# Designing an antibody Fv against a HigA-family antitoxin

The starting design is an antibody Fv set against a bacterial addiction module antidote protein of the HigA family, possibly just one domain of it.

Target sequence: MLILWIAIKKGNSFVRRIIKNPITPGEMLKEEFLIPLKLTQRHFANHIGVDTKTINRVVKGRTALTPELAVKFAAAFSMNAEFWLNLQHAVDLWKIHKSGKNLPKPLIKAS

Starting design: VH: QVQLVQSGAEVKKPGSSVKVSCKASGYNIRRSIIHWVRQAPGQGLEWIGYIGLYFGEIEYNQKFKDKATITADESTNTAYMELSSLRSEDTAVYYCARINNVAAYWGQGTLVTVSS VL: DIQMTQSPSTLSASVGDRVTITCSASSSVNYIHWYQQKPGKAPKLLIYTTSNLASGVPARFSGSGSGTEFTLTISSLQPDDFATYYCHQFNNLPATFGQGTKVEVK

Every structure and every effect on binding described here comes from computer prediction, and none has been measured. Binder residues carry the prefix H: or L: for the heavy or light chain and are numbered sequentially along that chain, not by an antibody numbering scheme. Residues without a prefix belong to the target.

The heavy chain makes most of the starting interface. In CDR-H1, H:R30 hydrogen-bonds to the loop backbone at K20 and N21 and rests on I23. H:R31 lies along I23, E27, E31 and E32, forming salt bridges with E27 and E32, while H:I33 meets L4. In CDR-H2, H:Y54 and H:F55 cover a largely hydrophobic patch made of I23, M28, F83, N86 and L87. In CDR-H3, H:R98 forms a salt bridge with E32, H:N101 bonds to the backbone of F77, and H:V102 shares L37 with the framework residue L:Y48.

Each mutant is built on and compared with the reference, meaning the best design so far. At first this is the starting design.

1. The complex bearing L:F90S is likely looser than the reference complex. L:F90, in CDR-L3, only grazes I3, and the serine only grazes A7. The binder shifts, and H:I33 picks up W5. Such faint contacts do not explain the loss, though the phenylalanine may help support the neighbouring loops. The edit is dropped.

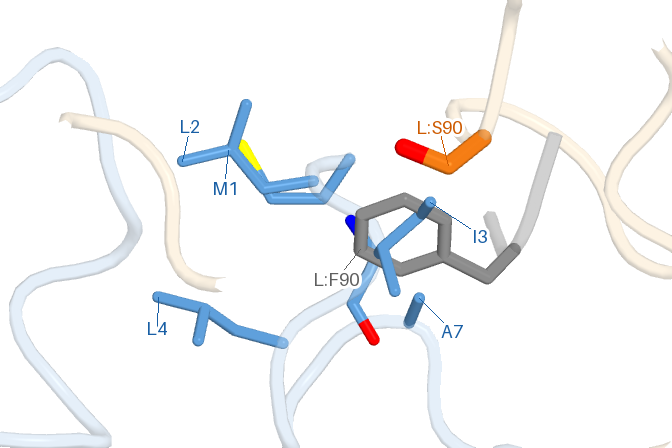
L:F90S is shown near target residues I3, L4 and A7, with the old side chain gray, the new one orange and the target's residues blue. In every panel, a dashed line is a polar contact in that particular model; the text follows the consensus of the predictions, so the two can differ.

2. The interface after H:R98S + L:F90I is plausibly less stable. Serine cannot replace the salt bridge from H:R98 to E32, and neither new side chain keeps a lasting contact with the target as the binder repositions. Losing the charge pair is a reasonable explanation, but replacing L:F90 was already unfavourable alone, so either edit could contribute. Neither is kept.

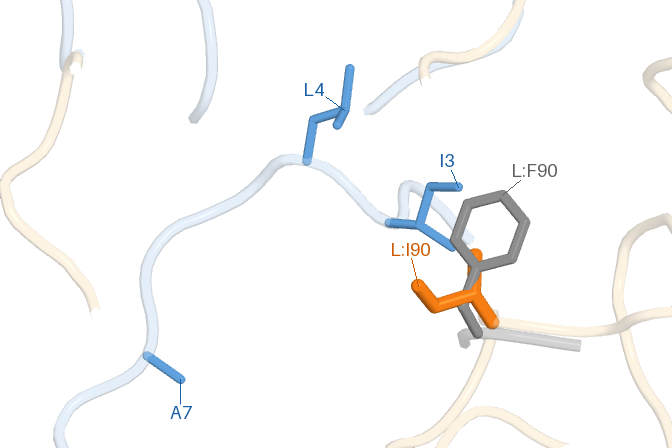
L:F90I is shown with target residues I3, L4 and A7.

3. Predicted binding after H:Y50N + H:N100R is far worse than that of the reference. Before the edits, H:Y50 in CDR-H2 brushes L4 and I8, and H:N100 in CDR-H3 brushes E32. An arginine near a glutamate might look attractive, but the mutant cannot be placed on the target with any confidence. There are no trustworthy new contacts to explain the result, and the reference stands.

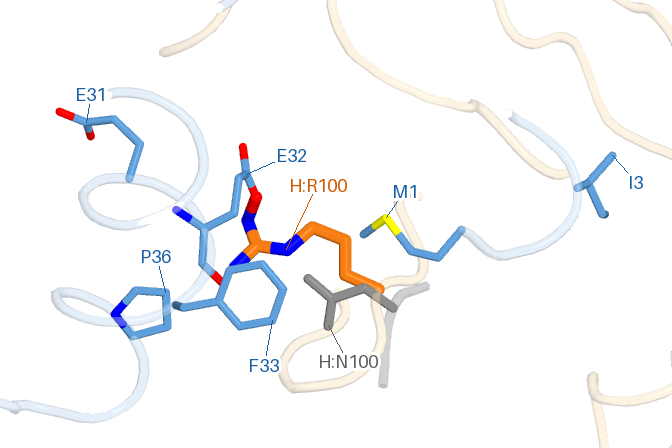
H:N100R is shown with target residues including E31, E32, F33 and P36.

4. If H:R98Q + L:Y31R is made, binding is likely to be poorer. Glutamine loses the salt bridge to E32 and finds no steady partner. In CDR-L1, the new arginine just reaches S78, where the tyrosine had no regular contact. As the binder moves, H:Y54 gains I19 and a bond to the I23 backbone, but H:R30 slips off I23 and H:R31 loses its packing against E31 and E32. This again suggests that H:R98 matters, without isolating it. The pair is dropped.

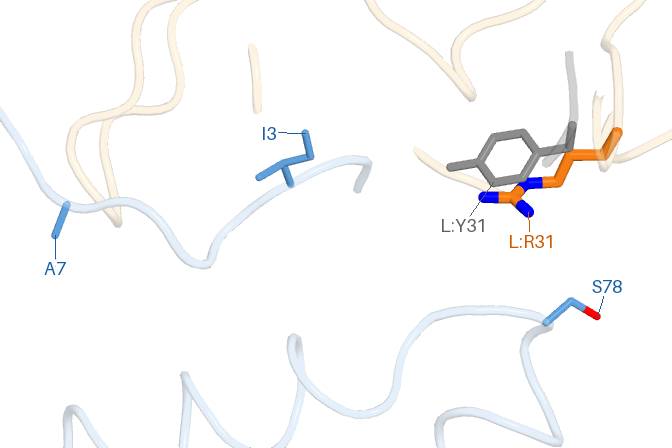
L:Y31R is shown with target residues I3, A7 and S78.

5. Modelled engagement of the target wanes sharply with H:Y50F + H:Y54D. The mutant has no reliable placement, so only the old contacts can guide us. H:Y50 is marginal and loses just a hydroxyl. H:Y54 lies against I23, M28 and F83, where a short, charged aspartate would be costly to bury. That makes it the likelier cause, although the edits are not separated. Both are discarded.

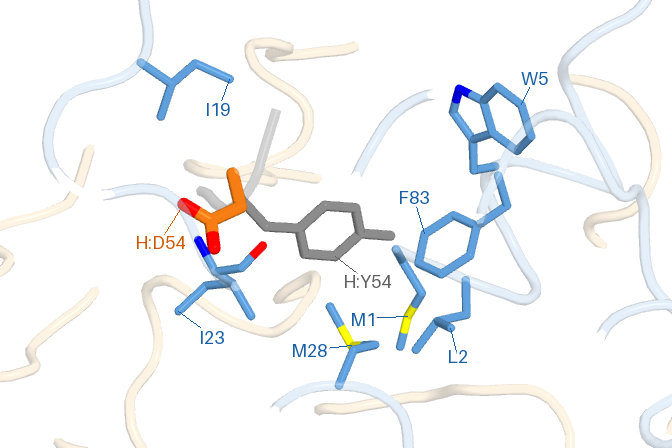
H:Y54D is shown with the mutant laid onto the earlier design's pose, near target residues including I19, I23, M28 and F83.

6. The complex bearing H:R31M is likely tighter than the reference complex. Methionine gives up the salt bridges to E27 and E32 but still lies along I23, E27, E31 and E32. The binder settles differently, and new hydrogen bonds appear from H:R98 to the E31 backbone, from H:N100 to the E32 backbone and from L:S55 to K38. This position seems to need a long side chain that can cover I23 and the glutamates' carbon stems more than it needs a charge. This mutant becomes the reference.

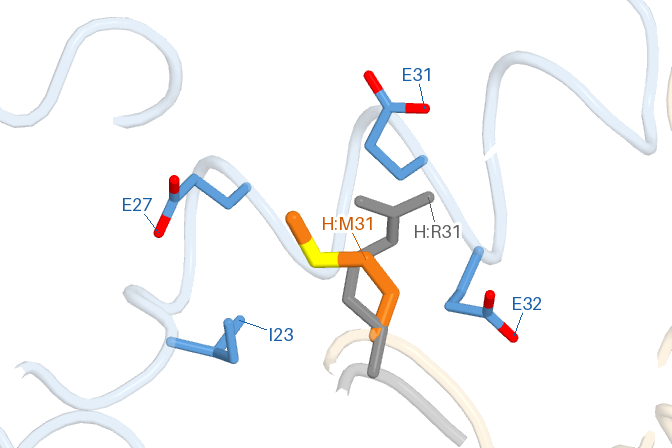
H:R31M is shown with target residues I23, E27, E31 and E32.

7. The interface after H:G52F + L:Y31F is plausibly more stable. Glycine made no steady contact, whereas H:F52 sets an aromatic ring against F83. L:F31 rests on S78, which the tyrosine only skimmed in the reference. H:Y54 leaves M28 and F83 for I19 and P22 and bonds to the I23 backbone, while H:M31 loses E32. The new CDR-H2 ring appears to take over F83 and let H:Y54 cover the loop, but the gain belongs to the pair. Both edits are carried forward.

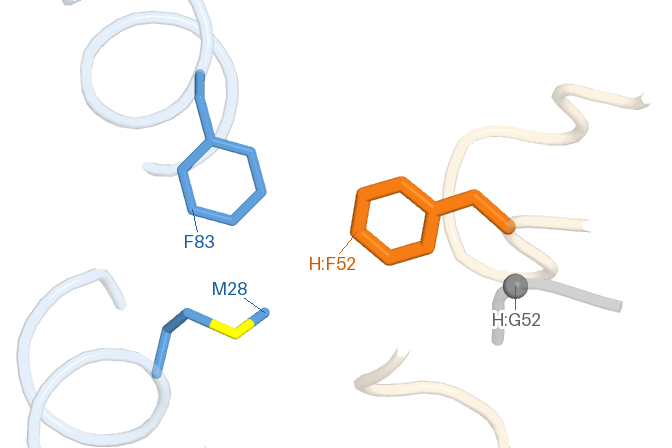
H:G52F is shown with target residues M28 and F83.

8. Predicted binding after H:Y27H + H:Y105F is better than that of the reference. In CDR-H1, histidine grazes E32 just as tyrosine did. In CDR-H3, H:F105 sits against P36, which the tyrosine hardly reached, and a nonpolar ring is a natural partner for proline. With a shift of the binder, H:M31 regains E32, H:S32 hydrogen-bonds to it, and L:S55 lies against K38. Either edit could drive this rearrangement, and both enter the reference.

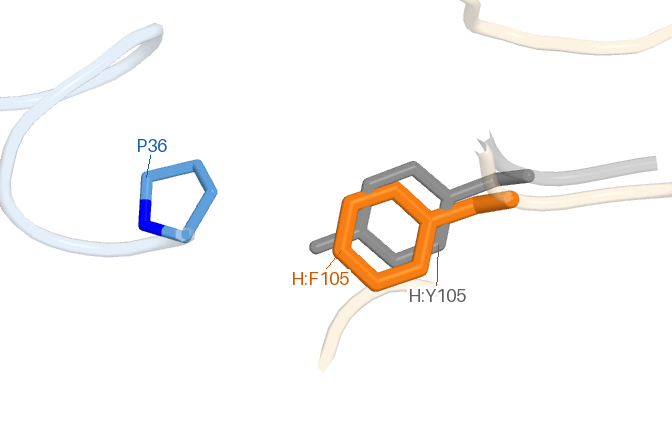
H:Y105F is shown with target residue P36.

9. If H:F52Y is made, binding is likely to be comparable. Tyrosine meets F83 as phenylalanine does, although the binder moves and H:F55 loses I19. The shared ring appears to be what counts, with the hydroxyl offering no evident benefit. The reference keeps H:F52.

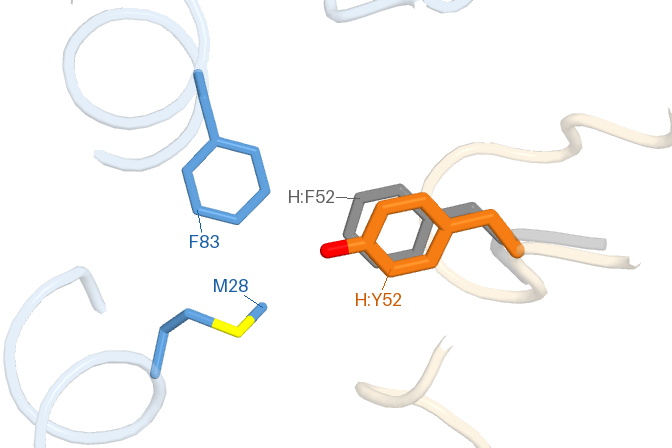
H:F52Y is shown with target residues M28 and F83.

10. Modelled engagement of the target wanes with H:A103W. The alanine in CDR-H3 only skims P36, while tryptophan lies against P36 and E32 and bonds to the E32 backbone. However, the binder shifts, H:R98 loses its bond to the E31 backbone, H:F105 leaves P36, and L:S55 no longer rests on K38. The bulky ring probably makes its contacts at its neighbours' expense, which shows why an edit must be judged across the whole interface. The alanine stays.

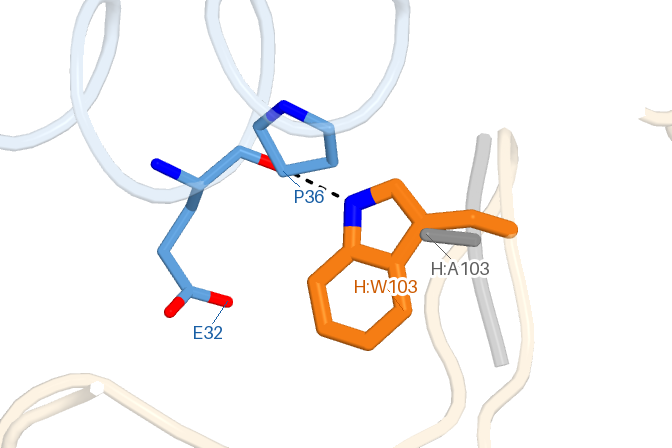
H:A103W is shown with target residues E32 and P36.

11. The complex bearing H:R30I + H:R98Y is likely much looser than the reference complex. Isoleucine cannot donate the side-chain hydrogen bonds that H:R30 makes to the K20 and N21 backbone, and it only brushes I23. Tyrosine hydrogen-bonds to E32, but the salt bridge and the bond to the E31 backbone are gone. H:M31 also loses E27, and L:S55 its packing against K38. Both arginines look like polar anchors, though their shares of the loss are unknown. Both are retained.

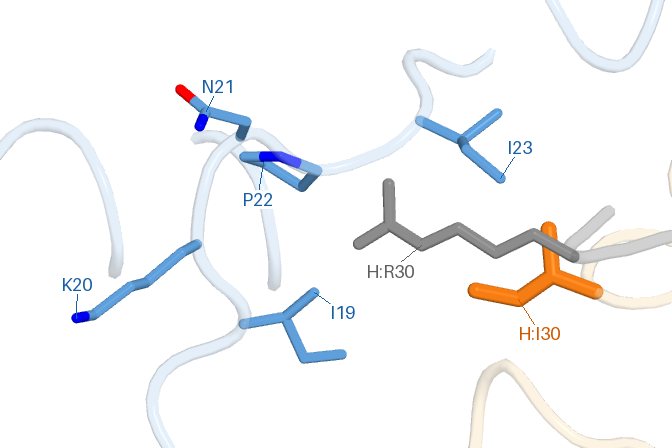
H:R30I is shown with the target residues from I19 to I23.

12. The interface after H:N100M + L:Y48V is plausibly much less stable. Methionine trades the asparagine's bond to the E32 backbone for contact with F33, and the shorter valine no longer reaches L37. The binder moves, parting H:M31 from E27 and H:R98 from the E31 backbone, and loosening L:S55 from K38. The new hydrophobic contact apparently cannot pay for these losses. Neither edit is kept.

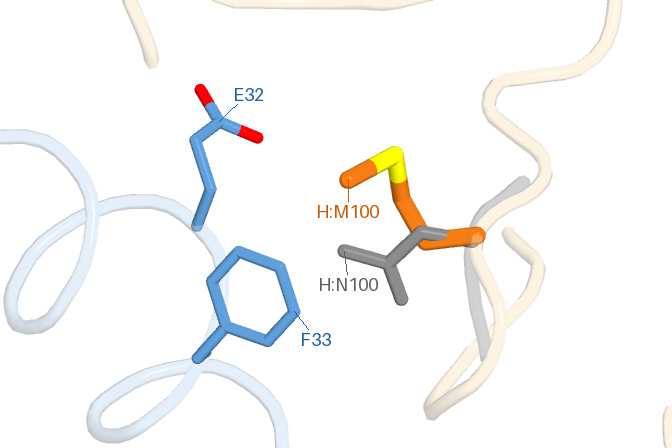
H:N100M is shown with target residues E32 and F33.

13. Predicted binding after H:Y54Q + H:F55R is far worse than that of the reference. Glutamine keeps the I23 backbone bond and still meets I23 and L87, but gives up I19 and P22. Arginine only grazes N86, where H:F55 covered I19, N86 and L87. H:R30 also loses its bonds to K20 and N21, and H:M31 loses E27. Flexible polar side chains seem poor substitutes for rings on this hydrophobic surface, even with a hydrogen bond preserved. The reference stands.

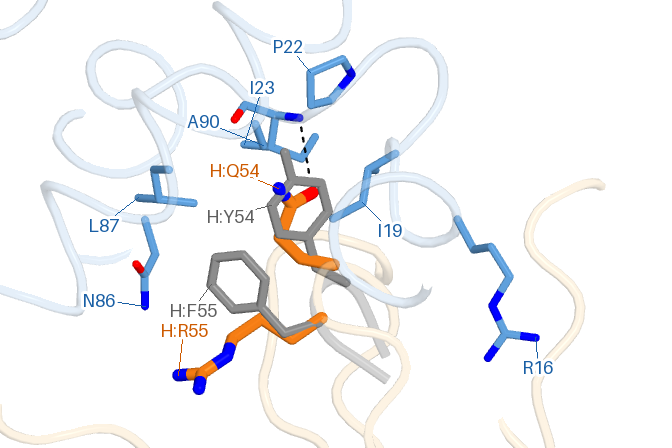
H:Y54Q + H:F55R is shown with target residues including I19, P22, I23, N86 and L87.

14. If H:Y54W + H:A103G is made, binding is likely to be much poorer. Tryptophan still covers P22, I23 and L87, but loses I19 and the I23 backbone bond. Glycine gives up the light touch on P36 and may make CDR-H3 more flexible. Elsewhere, H:F55 loses I19, H:R98 the E31 backbone, and H:F105 P36. An aromatic ring alone may not suffice at H:54, but both loops are disturbed, so neither edit can be singled out. Both are dropped.

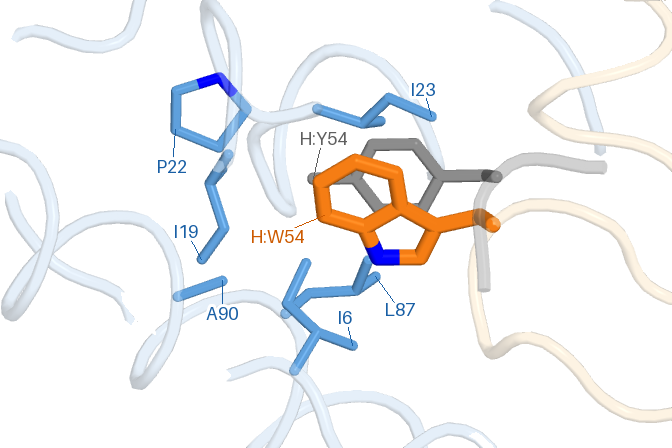
H:Y54W is shown with target residues including I19, P22, I23 and L87.

15. Modelled engagement of the target wanes sharply with H:M31N. In the reference, methionine spans I23, E27, M28, E31 and E32, whereas asparagine reaches only I23. The binder shifts, and H:R30 loses its hold on I23. Arginine and methionine can both stretch along this helix face, so the short, polar asparagine probably lacks the necessary reach and nonpolar surface. The methionine stays.

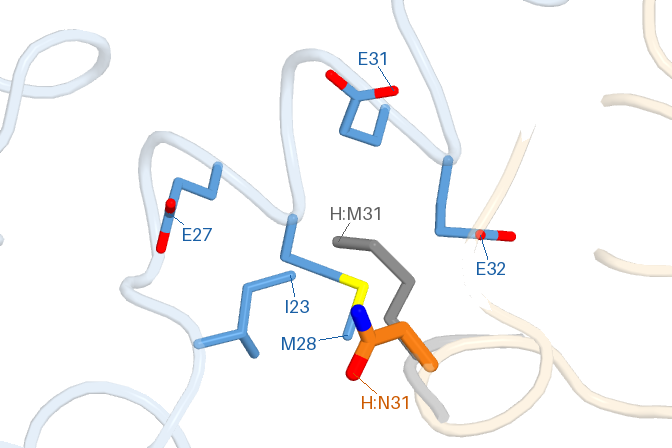
H:M31N is shown with target residues I23, E27, M28, E31 and E32.

The best design overall is mutant 8, which carries H:Y27H + H:R31M + H:G52F + H:Y105F + L:Y31F. It is predicted to bind far better than the starting design, and its interface is modelled with confidence.

Final design: VH: QVQLVQSGAEVKKPGSSVKVSCKASGHNIRMSIIHWVRQAPGQGLEWIGYIFLYFGEIEYNQKFKDKATITADESTNTAYMELSSLRSEDTAVYYCARINNVAAFWGQGTLVTVSS VL: DIQMTQSPSTLSASVGDRVTITCSASSSVNFIHWYQQKPGKAPKLLIYTTSNLASGVPARFSGSGSGTEFTLTISSLQPDDFATYYCHQFNNLPATFGQGTKVEVK

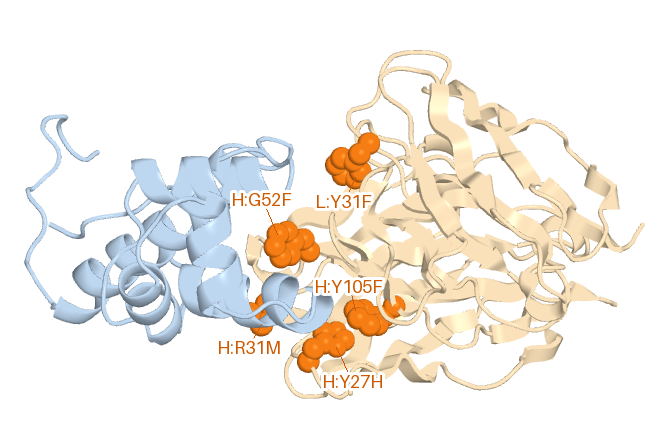
The whole final complex is shown with the target pale blue, the binder pale orange and the side chains that differ from the start as orange spheres.

What does this target want from a binder? On the surface formed by I19, P22, I23, F83 and L87, the predictions favour a cluster of aromatic rings. These are phenylalanine or tyrosine at H:52, phenylalanine at H:55, and at H:54 a tyrosine that also bonds to the I23 backbone. Along I23 and the helix face from E27 to E32, they favour a long, nonpolar side chain at H:31, with methionine ahead of arginine despite the nearby acids.

Around this core, the favoured design places hydrogen-bond donors precisely. H:R30 serves the K20 and N21 backbone, H:R98 the E31 backbone and the charge of E32, H:S32 and H:N100 also E32, and H:N101 the backbone of F77 and S78. At the rim, H:F105 covers P36, H:V102 and L:Y48 cover L37, L:F31 meets S78, and L:S55 meets K38. Support for most of these choices comes from paired edits or from contacts alone.

The clearest things to avoid, from single edits, are asparagine at H:31, tryptophan at H:103 and serine at L:90. With less certainty about the individual causes, the predictions also disfavour replacing H:R98, putting charged or small polar side chains in place of the CDR-H2 rings, and giving up backbone hydrogen bonds for extra hydrophobic bulk.